Antibody Fv design against a TusA family sulfurtransferase

The target is a sulfurtransferase TusA family protein from Myxococcota.

Target sequence: MAAHELDCKGLNCPMPIVRLSQAMRRLTAGEVIVIEADDPAFRADLEAWVRRFGHVIETFDAVTDRIVRATVKKS

Starting Fv, numbered sequentially along each chain: VH: EVQLVESGGGLVQPGGSLRLSCAASGFTISSSETTWVRQAPGKGLEWIGYIYGGRGTIYYASWAKSRSTISRDTSKNTVYLQMGSLRAEDMAVYYCARRDNSGAFRYDAWGQGTTVTVSS VL: AIRMTQSPSSFSASTGDRVTITCQASESVEFLRSWYQQKPGKAPKLLIYYADDLESGVPSRFSGSGSGTDFTLTISSLQPEDFATYYCAQIVVGGQPQIVFGGGTKVEIK

Structure prediction before any mutation:
């Protein structure tokens, strides 16, 4: 099935995680979502969030100096 | 050493305005979030608004939006709160607090507060 | 409208007691929760962030827990320095971020 994507560039903490949490409700276990964000706190927020809810960060890439792209798998 | 020092409190008349300063040291305000919180005598904490990031994005509490302005002067590493149309209910200790990039909603450093008294 | 109910508003306890303070929000962002301690005449002090992460320097007798709309602060064995007022806090989002504090819980010496 087509990948799920979120564009959270330009959103400040905590909005990228809020958007991700909302989107994750619509997924089933094993599905992935790709999220881009440029808020400096995003990595720390994402790591804490996936740890608490048991999801998995599959990839975390720097797209530019500020923009990161993460692939997150719903467990 | 991270420190925040509020100033600008004092006695104001109803209908007047206040301009508070939050001078920061040990961190750069343009790379963090600085929030204003107040506490009326004997009451709980009430969020006013914050300014965040290099772009200076500002969010206000719904009750504060119409009469409050948060701003900053990055050359002085200082954040400001200006509030107009003051009433008795605005009498409070006003705190500033900061959050760095280590976690959402982690206000790990607070100033000691500045007191605003509103009298008739 | 986002509401935060913190209970109890006050109670008396003895050193060594287990203390539980509860907050209930009308909306849940289960992750974006913090707890603060405040002593008279002082600024609030952060205890817990990310719902259950302990701030550096905070004793391990403090813990956060909860799911859905309810979350709690627990002090496993109350110490003399823990008599204070405690506030829960949450970031909630209906359109833009809003920070909401609970009404506070005053823990008094029995």
């Amino acid at each position: 099935m087509a990948a799920h994507e979120l564009d959270c560039k330009g959103l400040n903490c905590p909005m990228p995680i809020v958007r991700l949490s909302q989107a994750m409700r619509r997924l089933t276990a094993g599905e992935v979502i790709v999220i881009e964000a440029d808020d400096p706190a995003f990595r720390a927020d994402l790591e804490a969030w996936v740890r608490r809810f048991g999801h998995v960060i599959e990839t975390f890439d720097a797209v530019t100096d500020r923009i990161v792209r993460a692939t997150v798998k719903k467990s | 050493e991270v420190q925040l020092v509020e100033s600008g409190g004092g006695l104001v008349q109803p209908g007047g305005s206040l301009r508070l300063s939050c001078a920061a040291s040990g961190f750069t305000i343009s790379s963090s979030e600085t929030t204003w919180v107040r506490q009326a005598p004997g009451k709980g904490l009430e969020w006013i608004g914050y300014i965040y990031g290099g772009r200076g994005t500002i969010y206000y509490a719904s009750w504060a939006k119409s009469r409050s302005t948060i701003s900053r002067d990055t050359s002085k590493n200082t954040v400001y709160l200006q509030m107009g149309s003051l009433r008795a209910e605005d009498m409070a200790v006003y705190y500033c607090a900061r959050r760095d990039n280590s976690g959402a909603f982690r206000y790990d450093a607070w100033g000691q507060g500045t007191t605003v008294t509103v009298s008739s | 409208a986002i509401r935060m109910t913190q209970s109890p508003s006050s109670f008396s306890a003895s050193t060594g007691d287990r203390v539980t303070i509860t907050c209930q929000a009308s909306e849940s962002v289960e992750f974006l929760r913090s707890w603060y301690q405040q002593k008279p005449g002082k600024a609030p002090k952060l205890l817990i962030y990310y719902a259950d992460d302990l701030e550096s320097g905070v004793p391990s007798r403090f813990s956060g827990s909860g799911s859905g709309t309810d979350f709690t602060l627990t002090i496993s064995s109350l110490q003399p320095e823990d008599f204070a007022t405690y506030y829960c806090a949450q970031i909630v989002v209906g359109g833009q971020p809003q920070i909401v504090f609970g009404g506070g819980t005053k823990v008094e010496i029995k």

All structures and outcomes here are computational predictions, untested by experiment.

The first candidate combines heavy-chain G54W and T57D in CDR-H2 with light-chain P97Q in CDR-L3. G54 has no steady contact, T57 hydrogen-bonds to target N12, and P97 rests against target M15. The predicted result is a large improvement on the starting design, and all three are kept. W54 covers target D38, D39, P40 and R66, D57 retains the N12 bond, and Q97 only grazes the target. Heavy-chain R55 also gains a salt bridge to target D38. The added aromatic surface plausibly helps, though no replacement is tested alone.

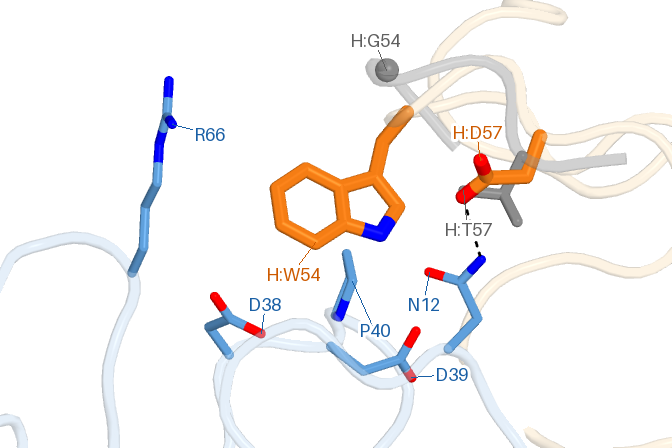
Heavy-chain G54W and T57D near target N12, D38, D39, P40 and R66, with old side chains gray, new ones orange and target residues blue. These views use one predicted model apiece and draw its polar contacts as dashes; the description keeps to bonds found in a majority of the models.

Heavy-chain Y52 in CDR-H2 lies against target N12 and D39 and hydrogen-bonds to D39, while heavy-chain A104 in CDR-H3 bonds to target D45 through its backbone. Once Y52S and A104H are introduced, predicted binding becomes much weaker. H104 keeps the backbone bond, but S52 hardly reaches N12 and loses D39. Serine is probably too short, although the bulkier histidine may also contribute.

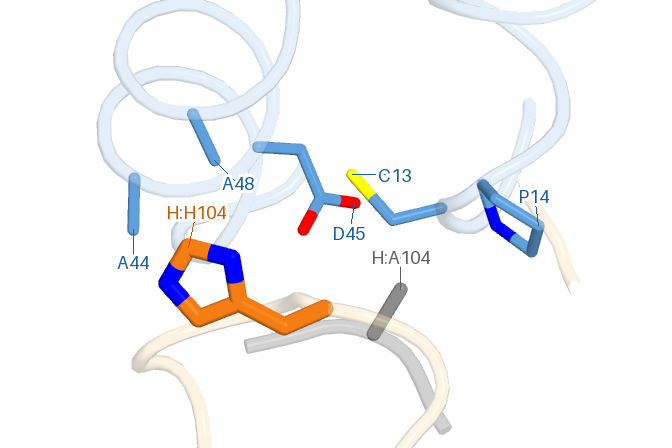
Heavy-chain A104H near target A44, D45 and A48.

The binder is next changed by heavy-chain R55K in CDR-H2 and light-chain F31Y in CDR-L1. R55 engages target G10, N12 and D38, and F31 sits against target I17, A48, W49, R52 and F53. What follows for modelled binding is impairment. K55 keeps only a bond to the G10 backbone, while Y31 stays on roughly the same helical patch. Lysine probably cannot bridge several partners as arginine's guanidinium does, but the two effects are not separated.

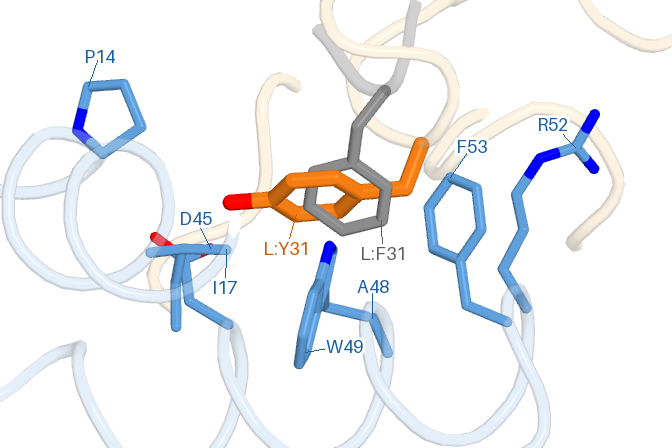
Light-chain F31Y among target I17, D45, A48, W49, R52 and F53.

Light-chain R33T replaces a CDR-L1 residue with no steady target contact. The prediction is a regression from the running best. T33 makes no contact either, yet heavy-chain A104 and light-chain Y50 lose hydrogen bonds to target D45. R33 may support the surrounding loops.

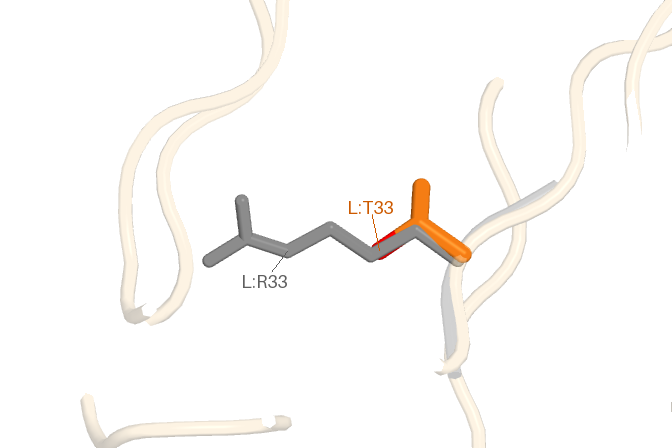
Light-chain R33T, with no target residue close enough to draw.

Heavy-chain N101 in CDR-H3 touches target P40 and A41, and light-chain D53 in CDR-L2 forms a salt bridge with target R51. With N101S and D53Y, the Fv is predicted to bind more tightly, and this becomes the running best. S101 keeps P40, while Y53 trades the salt bridge for packing on target A48. An aromatic ring against this helix may be worth more than an exposed ion pair.

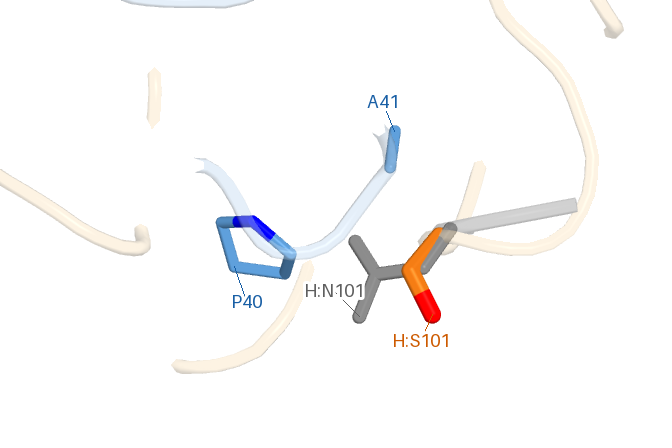
Heavy-chain N101S beside target P40 and A41.

Light-chain R33T is tried again on the new running best, where R33 still has no steady contact. Computed binding is impaired. T33 remains off the target, and heavy-chain S101 loses target P40. The repeat suggests an indirect role for arginine that the contacts do not explain.

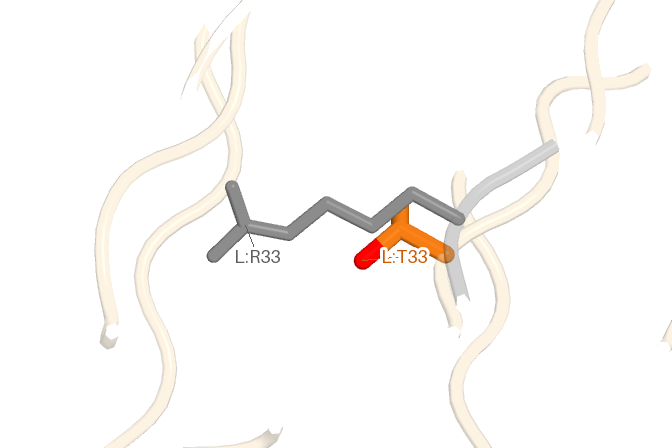
Light-chain R33T, with no target residue in drawing range.

Heavy-chain W54Y and light-chain Y53E replace the rings resting on target P40 and A48, respectively. The prediction is a large regression. Y54 keeps P40 and adds a bond to the target D38 backbone. E53 pairs with target R51 but leaves A48, and light-chain Y50 loses some of its hold on target D45. The new polar contacts apparently do not repay the lost aromatic surface.

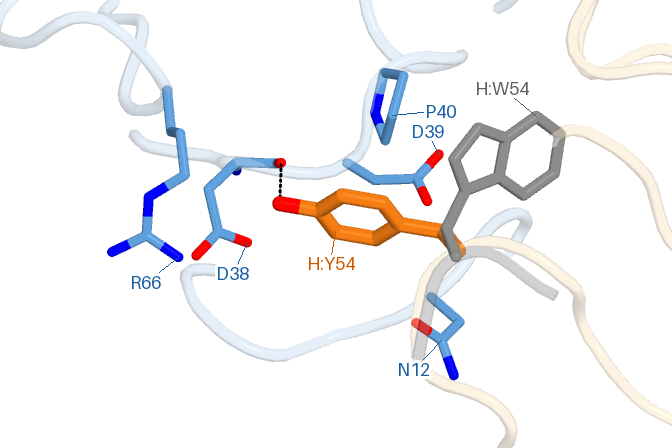
Heavy-chain W54Y near target D38, D39 and P40.

Light-chain F31 now contacts target I17, D45, A48 and W49, and light-chain Y53 contacts target A48. Once F31Y and Y53F are introduced, the Fv becomes a weaker binder in the model. Y31 gains a hydrogen bond to D45, F53 shifts to target R51, and both leave A48. Light-chain D52 also loses its salt bridge to target R52. A hydroxyl may suit the largely nonpolar patch at position 31 poorly, but F31Y is never tested alone.

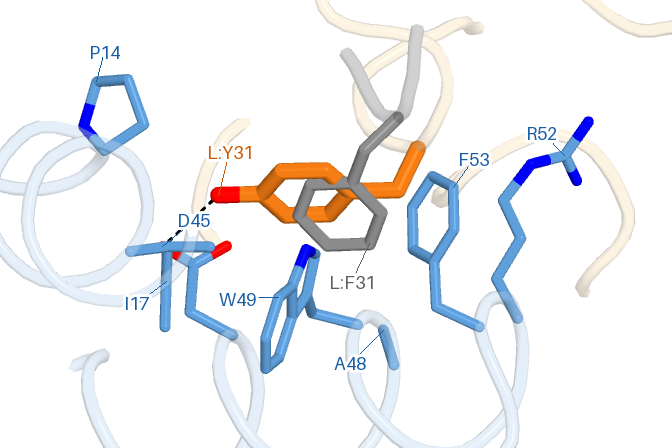
Light-chain F31Y among target I17, D45, A48 and W49.

The next candidate carries heavy-chain S101Y and S102N in CDR-H3 and light-chain D52N in CDR-L2. S101 touches target P40, S102 grazes target A44, and D52 forms salt bridges with target R51 and R52. Predicted binding is severely impaired. Y101 adds target A41 and N102 changes little, but N52 loses both salt bridges, and the backbone bond from light-chain framework G66 to target R52 disappears. Removing the charge beside two arginines is the likeliest cause.

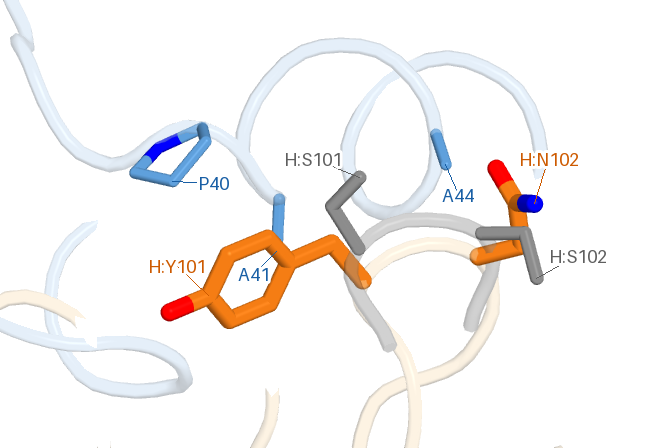
Heavy-chain S101Y and S102N near target P40, A41 and A44.

Light-chain Y53D returns the residue lying on target A48 to its starting identity. The prediction is a large regression from the running best. D53 regains the salt bridge to target R51 and gives up A48. This single replacement shows the model's preference for tyrosine, probably for its packing, and suggests that D53Y drove the earlier gain.

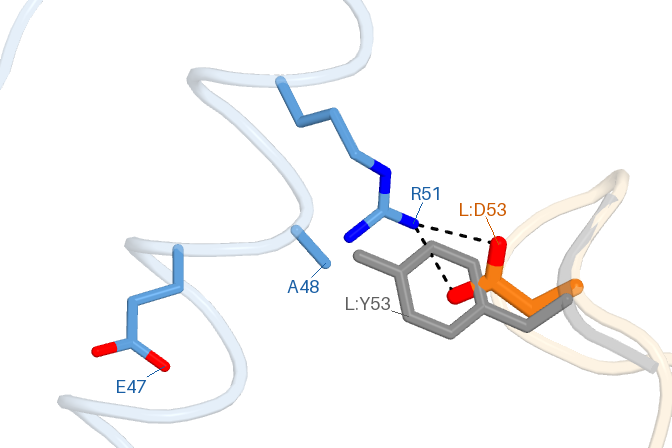
Light-chain Y53D near target E47, A48 and R51.

Heavy-chain Y59 in CDR-H2 hydrogen-bonds to target N12, while heavy-chain S102 grazes target A44 and heavy-chain A104 makes its backbone bond to target D45. With Y59T, S102N and A104V together, predicted binding becomes much weaker. T59 loses the target, N102 remains marginal, and V104 loses the D45 bond, as does the light-chain Y50 side chain. Threonine likely lacks reach, and the branched valine may disturb the site around D45.

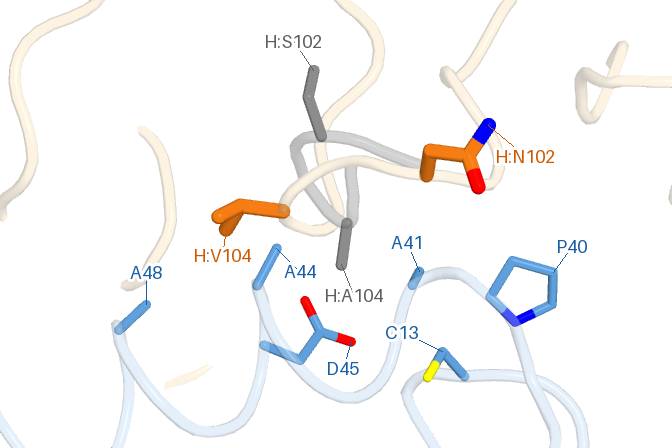
Heavy-chain A104V and S102N near target A41, A44, D45 and A48.

The binder is changed by heavy-chain Y59F and R99K, where Y59 bonds to target N12 and R99 in CDR-H3 lies against target C13. What follows is a predicted loss of binding strength. Both new residues only skim those partners. The missing hydroxyl and the shorter basic side chain could each account for it.

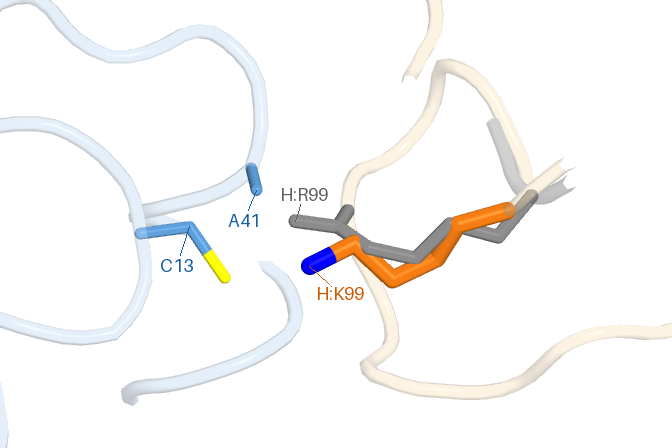
Heavy-chain R99K near target C13 and A41.

Light-chain G94S alters a CDR-L3 residue with no steady contact. The prediction is essentially no change, and the running best stands. S94 also stays off the target, so a small side chain seems tolerated here.

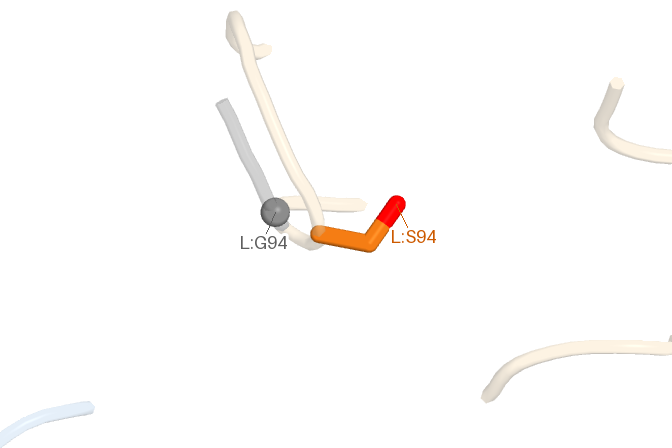
Light-chain G94S, with no target residue near enough to draw.

Heavy-chain Y52R replaces the tyrosine that contacts target N12 and hydrogen-bonds to target D39. Predicted binding is neither clearly tighter nor weaker, so tyrosine stays. R52 keeps N12 and forms a salt bridge with D39. Unlike serine, arginine reaches both partners, which may explain the tolerance.

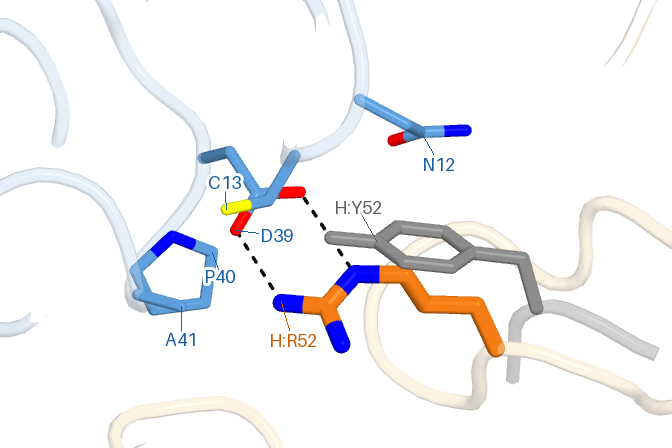
Heavy-chain Y52R near target N12, D39 and P40.

The binder is changed by heavy-chain F105K, at a CDR-H3 position with no steady contact. Modelled binding is enhanced, and the replacement is kept. K105 does not engage the target either, but heavy-chain R99 gains a salt bridge to target D45, while heavy-chain A104 loses its bond there and light-chain Y53 leaves target A48. The benefit is probably indirect, perhaps through a repositioned loop.

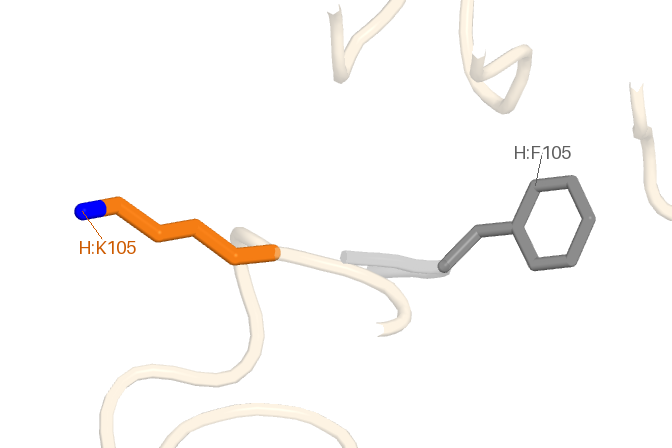
Heavy-chain F105K, with the old binder laid onto the new pose and no target residue close enough to draw.

This candidate is the best overall, with a confidently modelled interface and much stronger predicted binding than the start. It carries heavy-chain G54W, T57D, N101S and F105K and light-chain D53Y and P97Q.

Final sequence: VH: EVQLVESGGGLVQPGGSLRLSCAASGFTISSSETTWVRQAPGKGLEWIGYIYGWRGDIYYASWAKSRSTISRDTSKNTVYLQMGSLRAEDMAVYYCARRDSSGAKRYDAWGQGTTVTVSS VL: AIRMTQSPSSFSASTGDRVTITCQASESVEFLRSWYQQKPGKAPKLLIYYADYLESGVPSRFSGSGSGTDFTLTISSLQPEDFATYYCAQIVVGGQQQIVFGGGTKVEIK

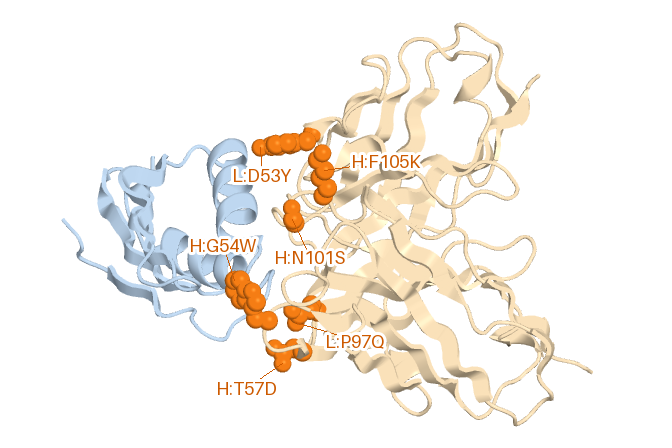
The final complex, with the target pale blue, the binder pale orange and side chains that differ from the start as orange spheres.

Against the target loops around N12 and D38 to P40, the predictions favor large side chains and hydrogen bonding from the heavy chain: tyrosine or arginine at 52, tryptophan at 54, and R55, D57 and Y59 gathered around N12. Target D45 is served by heavy-chain R99 and light-chain Y50, with lysine preferred over phenylalanine at nearby heavy-chain 105.

From the light chain, the predictions favor F31 on the nonpolar patch of target I17, A48 and W49, an acid at 52 for target R51 and R52, and tyrosine at 53. Light-chain L32, I91 and V93 supply nonpolar cover for target P14 and M15.

They disfavor an acid at light-chain 53 despite its salt bridge, and threonine in place of light-chain R33. On the weaker evidence of combined replacements, they also disfavor shortening heavy-chain 52, 55, 59 or 99, enlarging heavy-chain 104, adding a hydroxyl to light-chain F31 and neutralizing light-chain D52.